Scientist: How does a small binder grip a helical surface where leucines and valines lie among charged and polar side chains? It has to cover the greasy patches without stranding a charge away from water. The target is the flagellar protein FlgN from Chromobacterium, and the binder is a 63-residue minibinder.

Target sequence: MRRRRLEPMPTPGLEAVMEQDLDAKNLALADLIRKLESAIGPLLEAANQRDSARFSALLARNEEQTKQLLQRLEAGERDRLSAEQRATLKRLLATREEVQQQVASWADHVKEELKALSHSSKLHRQYKG

Starting binder: NSEIFRRLYKIAKGVSGSPAGRSILKMVEKALNADLSDDEELIAAFEIAKALFKMFNKELRSR

Predicted starting complex, target first:
Amino acid sequence: MRRRRLEPMPTPGLEAVMEQDLDAKNLALADLIRKLESAIGPLLEAANQRDSARFSALLARNEEQTKQLLQRLEAGERDRLSAEQRATLKRLLATREEVQQQVASWADHVKEELKALSHSSKLHRQYKG
Amino acid sequence: NSEIFRRLYKIAKGVSGSPAGRSILKMVEKALNADLSDDEELIAAFEIAKALFKMFNKELRSR
Repeated sequence: MRRRRLEPMPTPGLEAVMEQDLDAKNLALADLIRKLESAIGPLLEAANQRDSARFSALLARNEEQTKQLLQRLEAGERDRLSAEQRATLKRLLATREEVQQQVASWADHVKEELKALSHSSKLHRQYKG
Repeated sequence: NSEIFRRLYKIAKGVSGSPAGRSILKMVEKALNADLSDDEELIAAFEIAKALFKMFNKELRSR
């Protein structure tokens, strides 16, 4: 019996620690969403500037984090999204679609350059004369 | 440069439980096995990125 000498019996830290674990789980999801939103702009900018080295580095980071988000949502955290988080994801999706369009435009440009170089490297000389 | 495709391979393999993920994995494997110029590697990376964006955007939107 531990009541011979009554300690400050409520040790809120223990129960608060258990509650903090649940809150930290929610905060991690919010942090991941915020990171994705802040990172997508630089990726779009790299595509707009046609900076292949920067785009490639940012692409892998962005898609890895997106995969982690999807894994969290599949694990049952999807129902815990706030209205604000859903709005942020909607903005993220719009920007991701813009990145996809810029990449497609960039790829088309590179393909046209390769086509032109291929014709030139075939030594396709038209005799002008 | 296989660095980007090795990282994309790991991502695609992690989602290869779906038909879209398996399709992307095949795209990455094709790029890794081809002798691509720098520009061709970039185009392959773009096609893979487009497919990843399409799949992940659909999954994000459906929830």

Colleague: The structures and outcomes here are computed predictions, not measurements, and real binding may differ. The binder meets FlgN mainly through helices 1 and 3. Each trial makes a replacement in the baseline, meaning the best design so far, and is compared with it.

Scientist: What does K54H do in the binder's helix 3?

Colleague: It is predicted to impair binding. The lysine only grazes target Q100, and with histidine the binder cannot be placed reliably. So marginal a contact does not explain the loss.

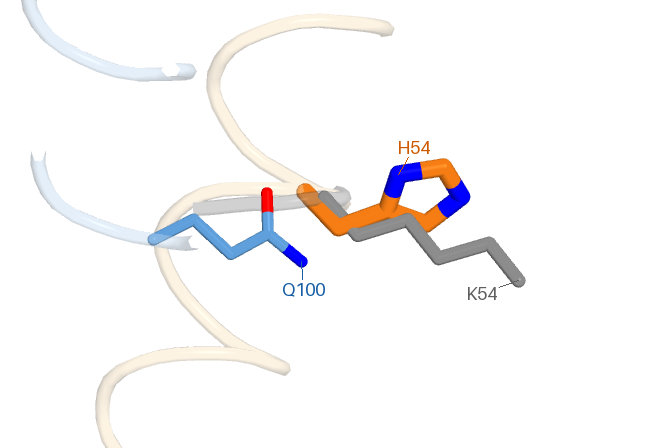
K54H near target Q100, overlaid on the baseline pose, with the old side chain gray, the new one orange and target residues blue. In every panel, a dashed line is a polar contact in that particular model; a bond that most other predictions lack is treated as absent in the text.

Scientist: And F53H, next door?

Colleague: The modelled interaction gets far weaker. Phenylalanine lies against target L59, E63, R96, V99 and Q100, while the variant has no dependable bound arrangement. Histidine keeps a ring but adds polar nitrogens, which probably suit the leucine and valine poorly.

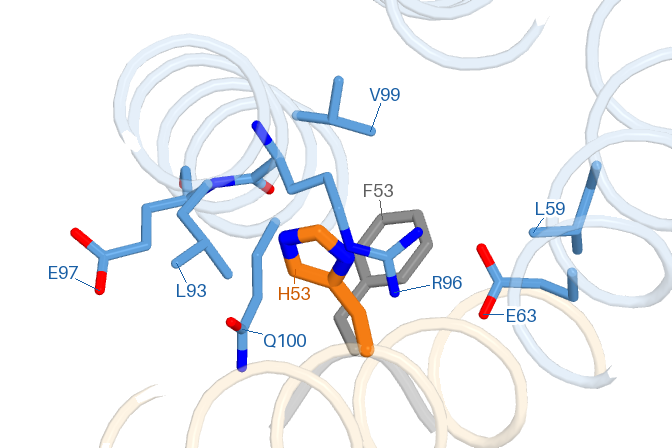
F53H overlaid on the baseline pose, among target L59, E63, R96, V99 and Q100.

Scientist: How does E47Q fare, earlier in that helix?

Colleague: It is predicted to bind worse. The glutamate forms a salt bridge with target K111, and the variant's placement is uncertain. Glutamine has a similar shape but no charge, so losing that attraction is the likely cause.

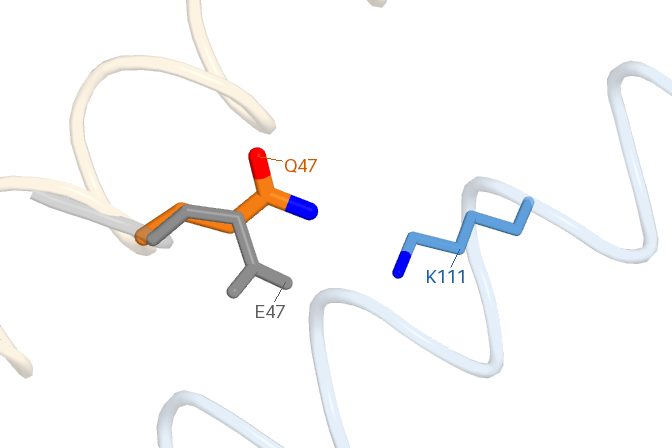
E47Q overlaid on the baseline pose, beside target K111.

Scientist: What about E59K, toward the end of helix 3?

Colleague: That underperforms in silico by a wide margin. The glutamate rests on target L70, close to the like charge of target E74. Lysine might seem a natural partner for that acid, yet no convincing complex emerges. A positive charge may be unwelcome here, but the contacts do not show why.

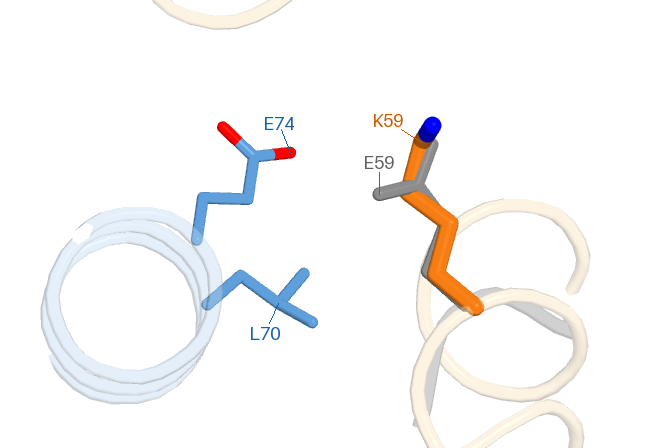
E59K overlaid on the baseline pose, with target L70 and E74.

Scientist: Back at binder position 53, what happens with F53L?

Colleague: It is predicted to bind far more tightly, and replaces the starting design as the baseline. Leucine keeps target L59, V99 and Q100, gives up E63 and R96, and reaches V103. Given the histidine result, I infer that this spot favors a compact, nonpolar side chain.

The surroundings shift too. Binder F46 trades target F55 for V110, and binder L60 gains target R96, while binder L42 and I43 leave target S52 and V110, respectively.

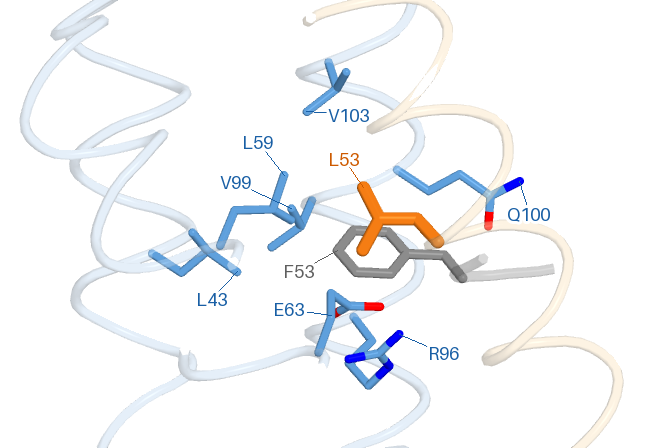
F53L among target L59, E63, R96, V99, Q100 and V103.

Scientist: What does R63L do at the binder's tail?

Colleague: The modelled interaction gets stronger, so R63L joins F53L in the baseline. Arginine lies against target E74 and R78, with a salt bridge to the former and a backbone hydrogen bond to the latter. Leucine settles on target L73 instead, and binder L60 loses target L93. Exposed salt bridges often contribute little, so covering a leucine may be worth more. Removing a positive charge near target R78 could also help.

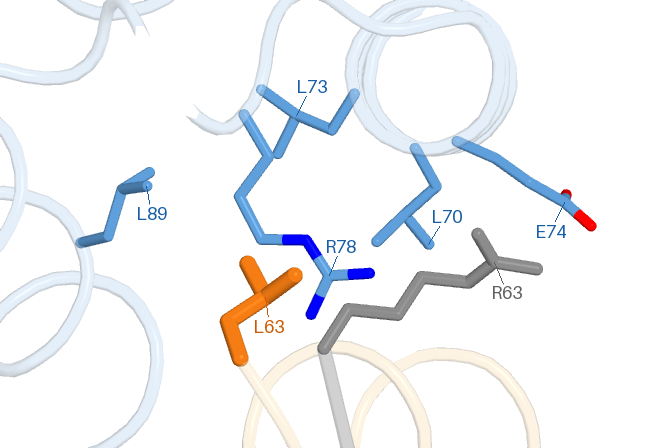
R63L with target L70, L73, E74, R78 and L89.

Scientist: And I43F, early in helix 3?

Colleague: Predicted binding is about the same, and the baseline stays. Isoleucine touches target K111 and L114, and phenylalanine adds A107 and V110. Binder A49 and L53 also gain target L59 and E63, respectively, but the salt bridge from binder E47 to target K111 disappears. The gains and the loss may cancel.

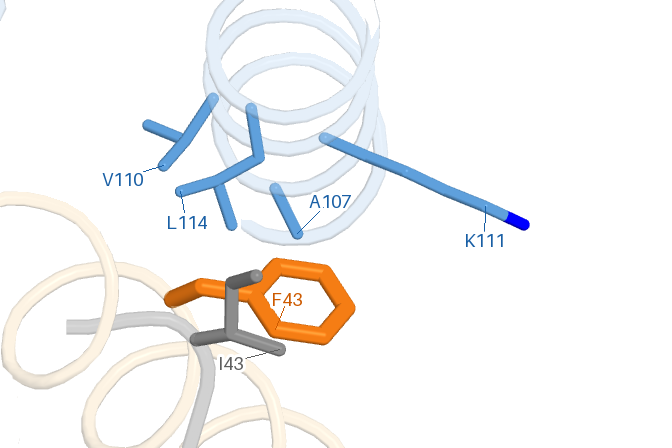
I43F beside target A107, V110, K111 and L114.

Scientist: Over in helix 1, how does R7W do?

Colleague: It underperforms in silico. Both side chains rest on target A60, so the large ring finds no new partner. Elsewhere, binder L52 gains target E63 and binder L63 gains target R78, which hardly explains a loss. Perhaps tryptophan is too bulky here, or leaves too much nonpolar surface exposed.

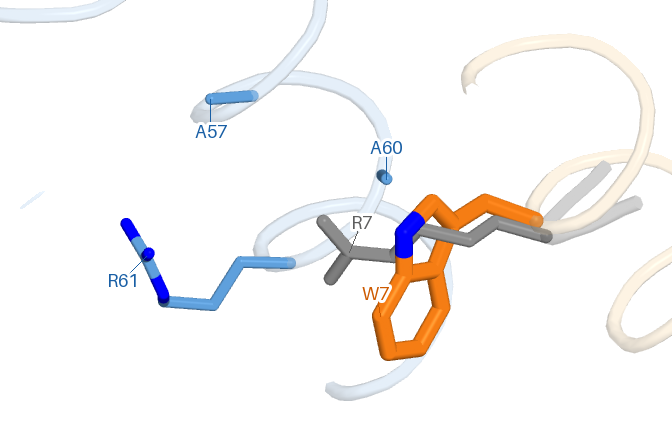
R7W near target A57, A60 and R61.

Scientist: What about D39W, near the start of helix 3?

Colleague: The modelled interaction is essentially unchanged, so aspartate stays. It touches target L114, whereas tryptophan spreads across V110, L114 and L117. Binder L63 gains target R78, but binder I43 loses target L114. The ring may partly be taking over surface that its neighbor already covers.

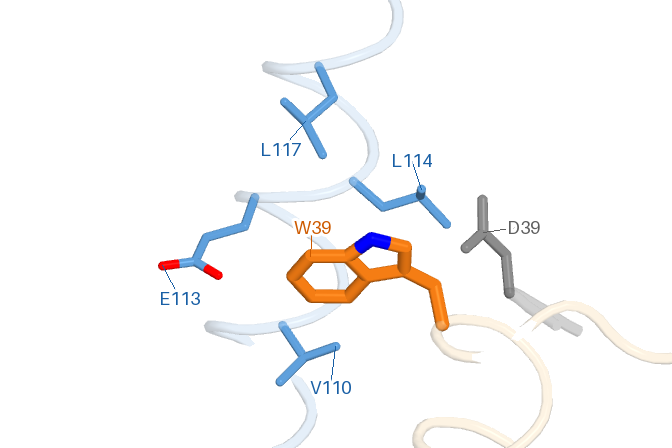
D39W with target V110, E113, L114 and L117.

Scientist: What comes of I11H, in helix 1?

Colleague: It is predicted to bind far more weakly. Isoleucine fits against target A60, E63 and E64. Histidine leaves A60, keeps both glutamates, reaches K67 and forms a hydrogen bond with E64, while binder L60 picks up target T66. That bond probably fails to repay the cost of taking a polar ring out of water. Charged residues have carbon stems, and isoleucine seems well suited to those.

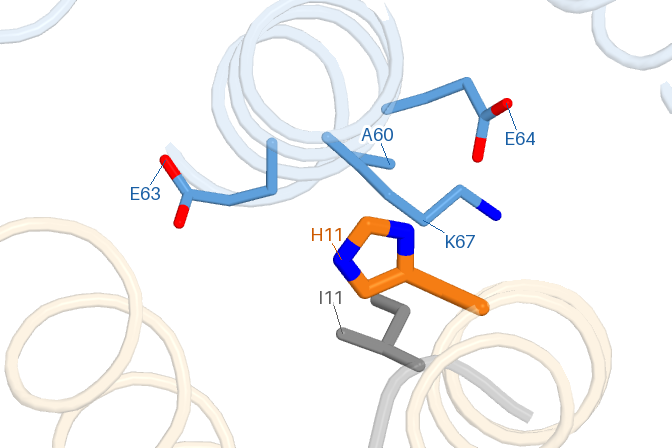
I11H among target A60, E63, E64 and K67.

Scientist: Returning to binder position 59, what does E59F do?

Colleague: It performs about level with the baseline in silico and is not kept. Phenylalanine retains the contact with target L70 and adds E74. Binder L63 gains target R78, while binder L60 loses target R96. A negative charge appears dispensable at this position.

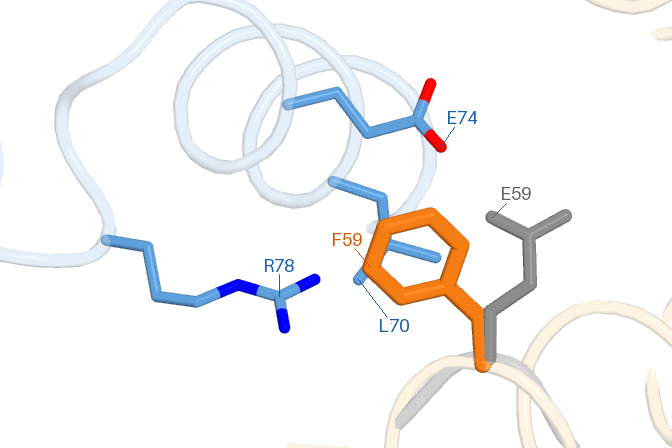
E59F beside target L70, E74 and R78.

Scientist: And E59D?

Colleague: Predicted binding hardly moves, and glutamate remains. The shorter acid still reaches target L70. With either acid or an aromatic ring tolerated, lysine's charge looks the likelier problem, although that trial uses an earlier baseline.

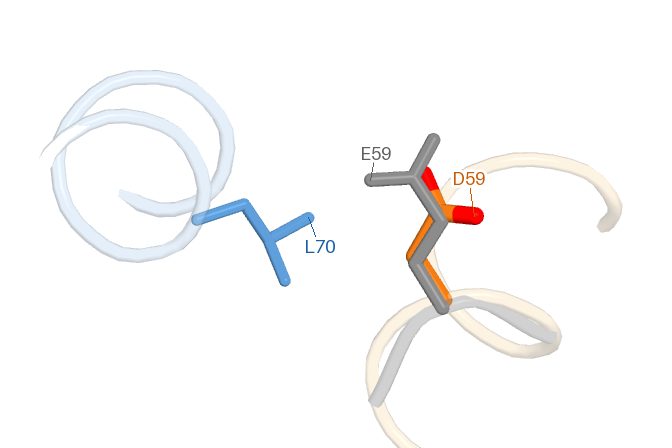
E59D next to target L70.

Scientist: How about R61P, at the end of helix 3?

Colleague: That replacement is predicted to impair binding severely. Arginine lies on target L93 and forms a salt bridge with E97, whereas the proline variant has no trustworthy placement. Proline cannot supply the charge, and it lacks the backbone amide hydrogen that a helix uses, so it may also distort this turn.

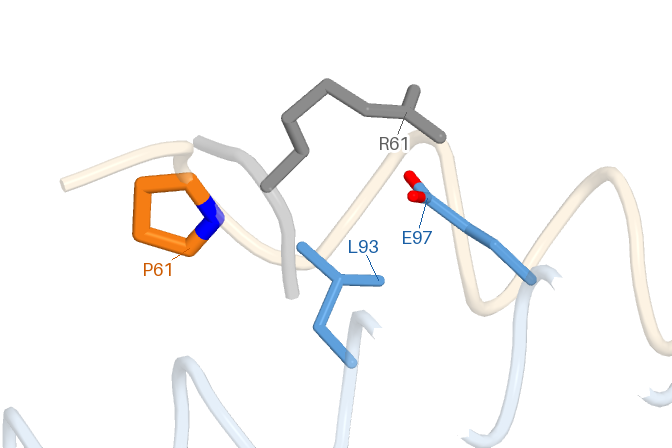
R61P overlaid on the baseline pose, with target L93 and E97.

Scientist: What does the trial of D39L show?

Colleague: There is no real change in predicted binding, so the baseline holds. Leucine keeps target L114 and adds V110. Binder A49, L52 and L63 gain target L59, E63 and R78, respectively. As with tryptophan, extra nonpolar contact at this edge seems to earn little.

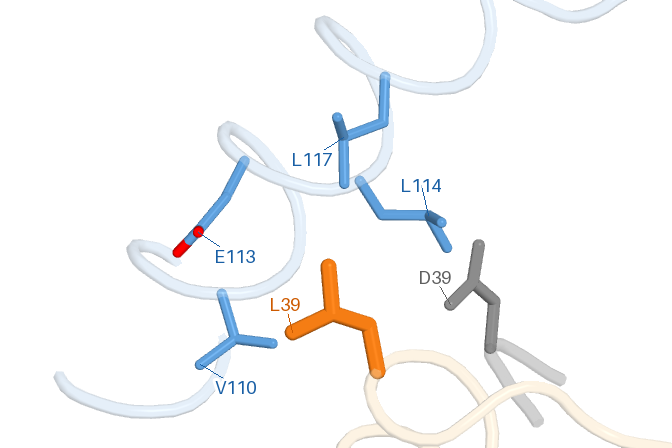
D39L with target V110, E113, L114 and L117.

Scientist: And F46L, further along helix 3?

Colleague: It outperforms the baseline in silico and is carried forward with F53L and R63L. Phenylalanine touches target W106, A107 and V110, and leucine exchanges V110 for V103. Binder A49 now meets target F55 and L59, and binder L53 meets target E63. The smaller side chain may let the middle of the helix sit more snugly.

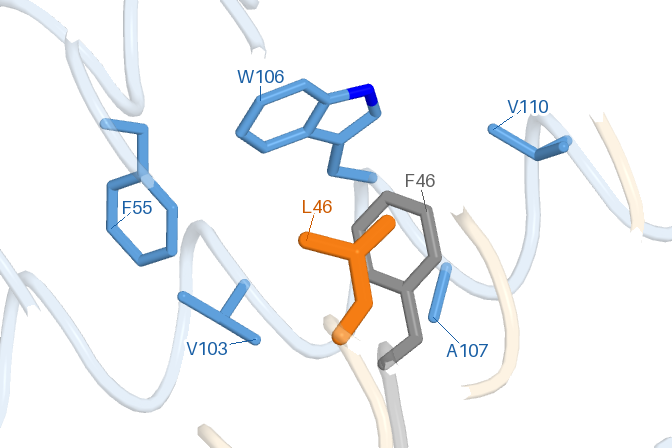
F46L among target F55, V103, W106, A107 and V110.

Scientist: What happens with R7S in helix 1?

Colleague: The modelled interaction stays about as strong, and arginine is retained. Serine only brushes target A60, where arginine makes fuller contact. Elsewhere, binder E47 lies against target K111, and binder K50 comes near that same positive charge. The long arginine side chain apparently contributes little.

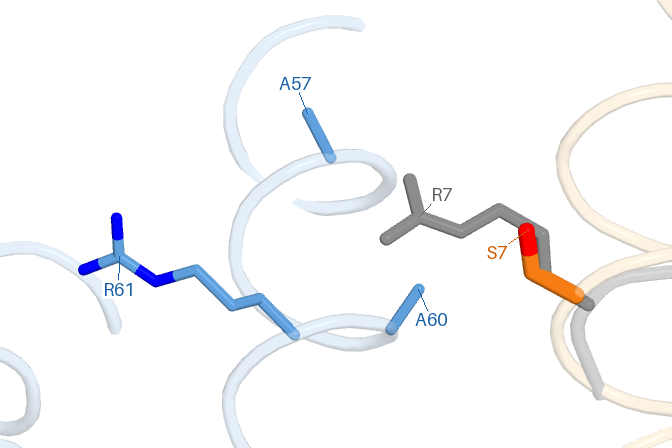
R7S near target A57, A60 and R61.

Scientist: And R7K?

Colleague: It is predicted to bind about equally well and is not adopted. Lysine preserves both the positive charge and the contact with target A60. This position seems to accept polar side chains, long or short, more readily than tryptophan.

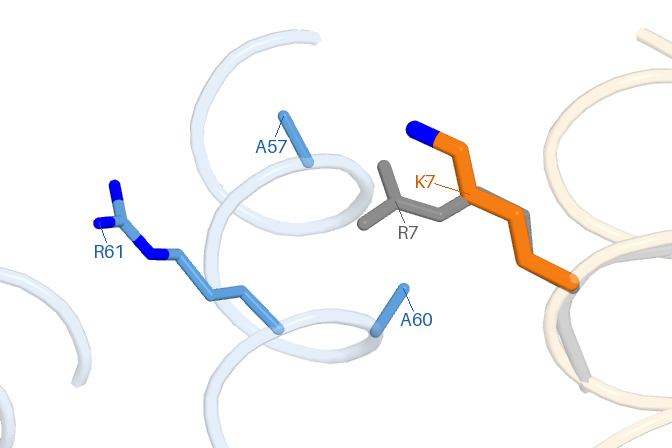
R7K near target A57, A60 and R61.

Scientist: Which design is best overall?

Colleague: The one carrying F46L/F53L/R63L, which is predicted to bind far better than the start and has a confidently modelled interface.

Final sequence: NSEIFRRLYKIAKGVSGSPAGRSILKMVEKALNADLSDDEELIAALEIAKALLKMFNKELRSL

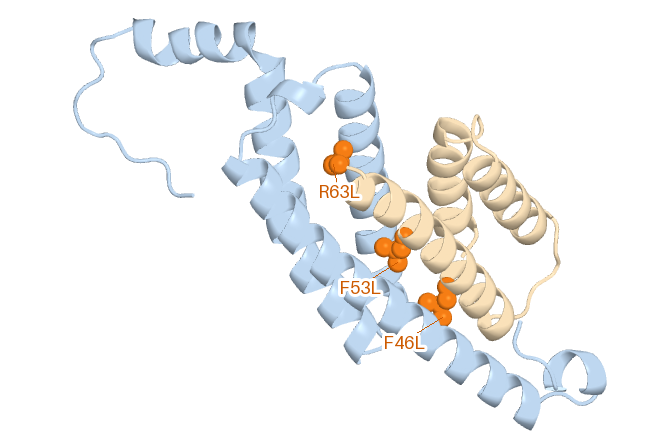
The final complex, with the target pale blue, the binder pale orange and the side chains of F46L/F53L/R63L as orange spheres.

Scientist: So what does this target want from a binder?

Colleague: The predictions favor a helix 3 face with medium-sized, nonpolar side chains. Leucine is preferred to phenylalanine at binder position 53, against target L59 and V99, and at position 46, against target V103, W106 and A107. It is also preferred to arginine at binder position 63, beside target L73. On helix 1, they favor keeping binder I11 against target A60, E63 and E64.

Around that core, they favor retaining the salt bridges from binder E47 to target K111 and from binder R61 to target E97, though proline is a poor test of charge alone. Binder F56 and L60 cover target L70, and binder N57 forms hydrogen bonds with target R96 and Q100, but no trial tests their importance.

The binder replacements to avoid, by these predictions, are histidine at 11, 53 or 54, glutamine at 47, lysine at 59, proline at 61 and tryptophan at 7. Larger nonpolar side chains at 39, 43 and 59 touch more of the target without improving predicted binding, so fit in the core appears to matter more than added bulk at the edges.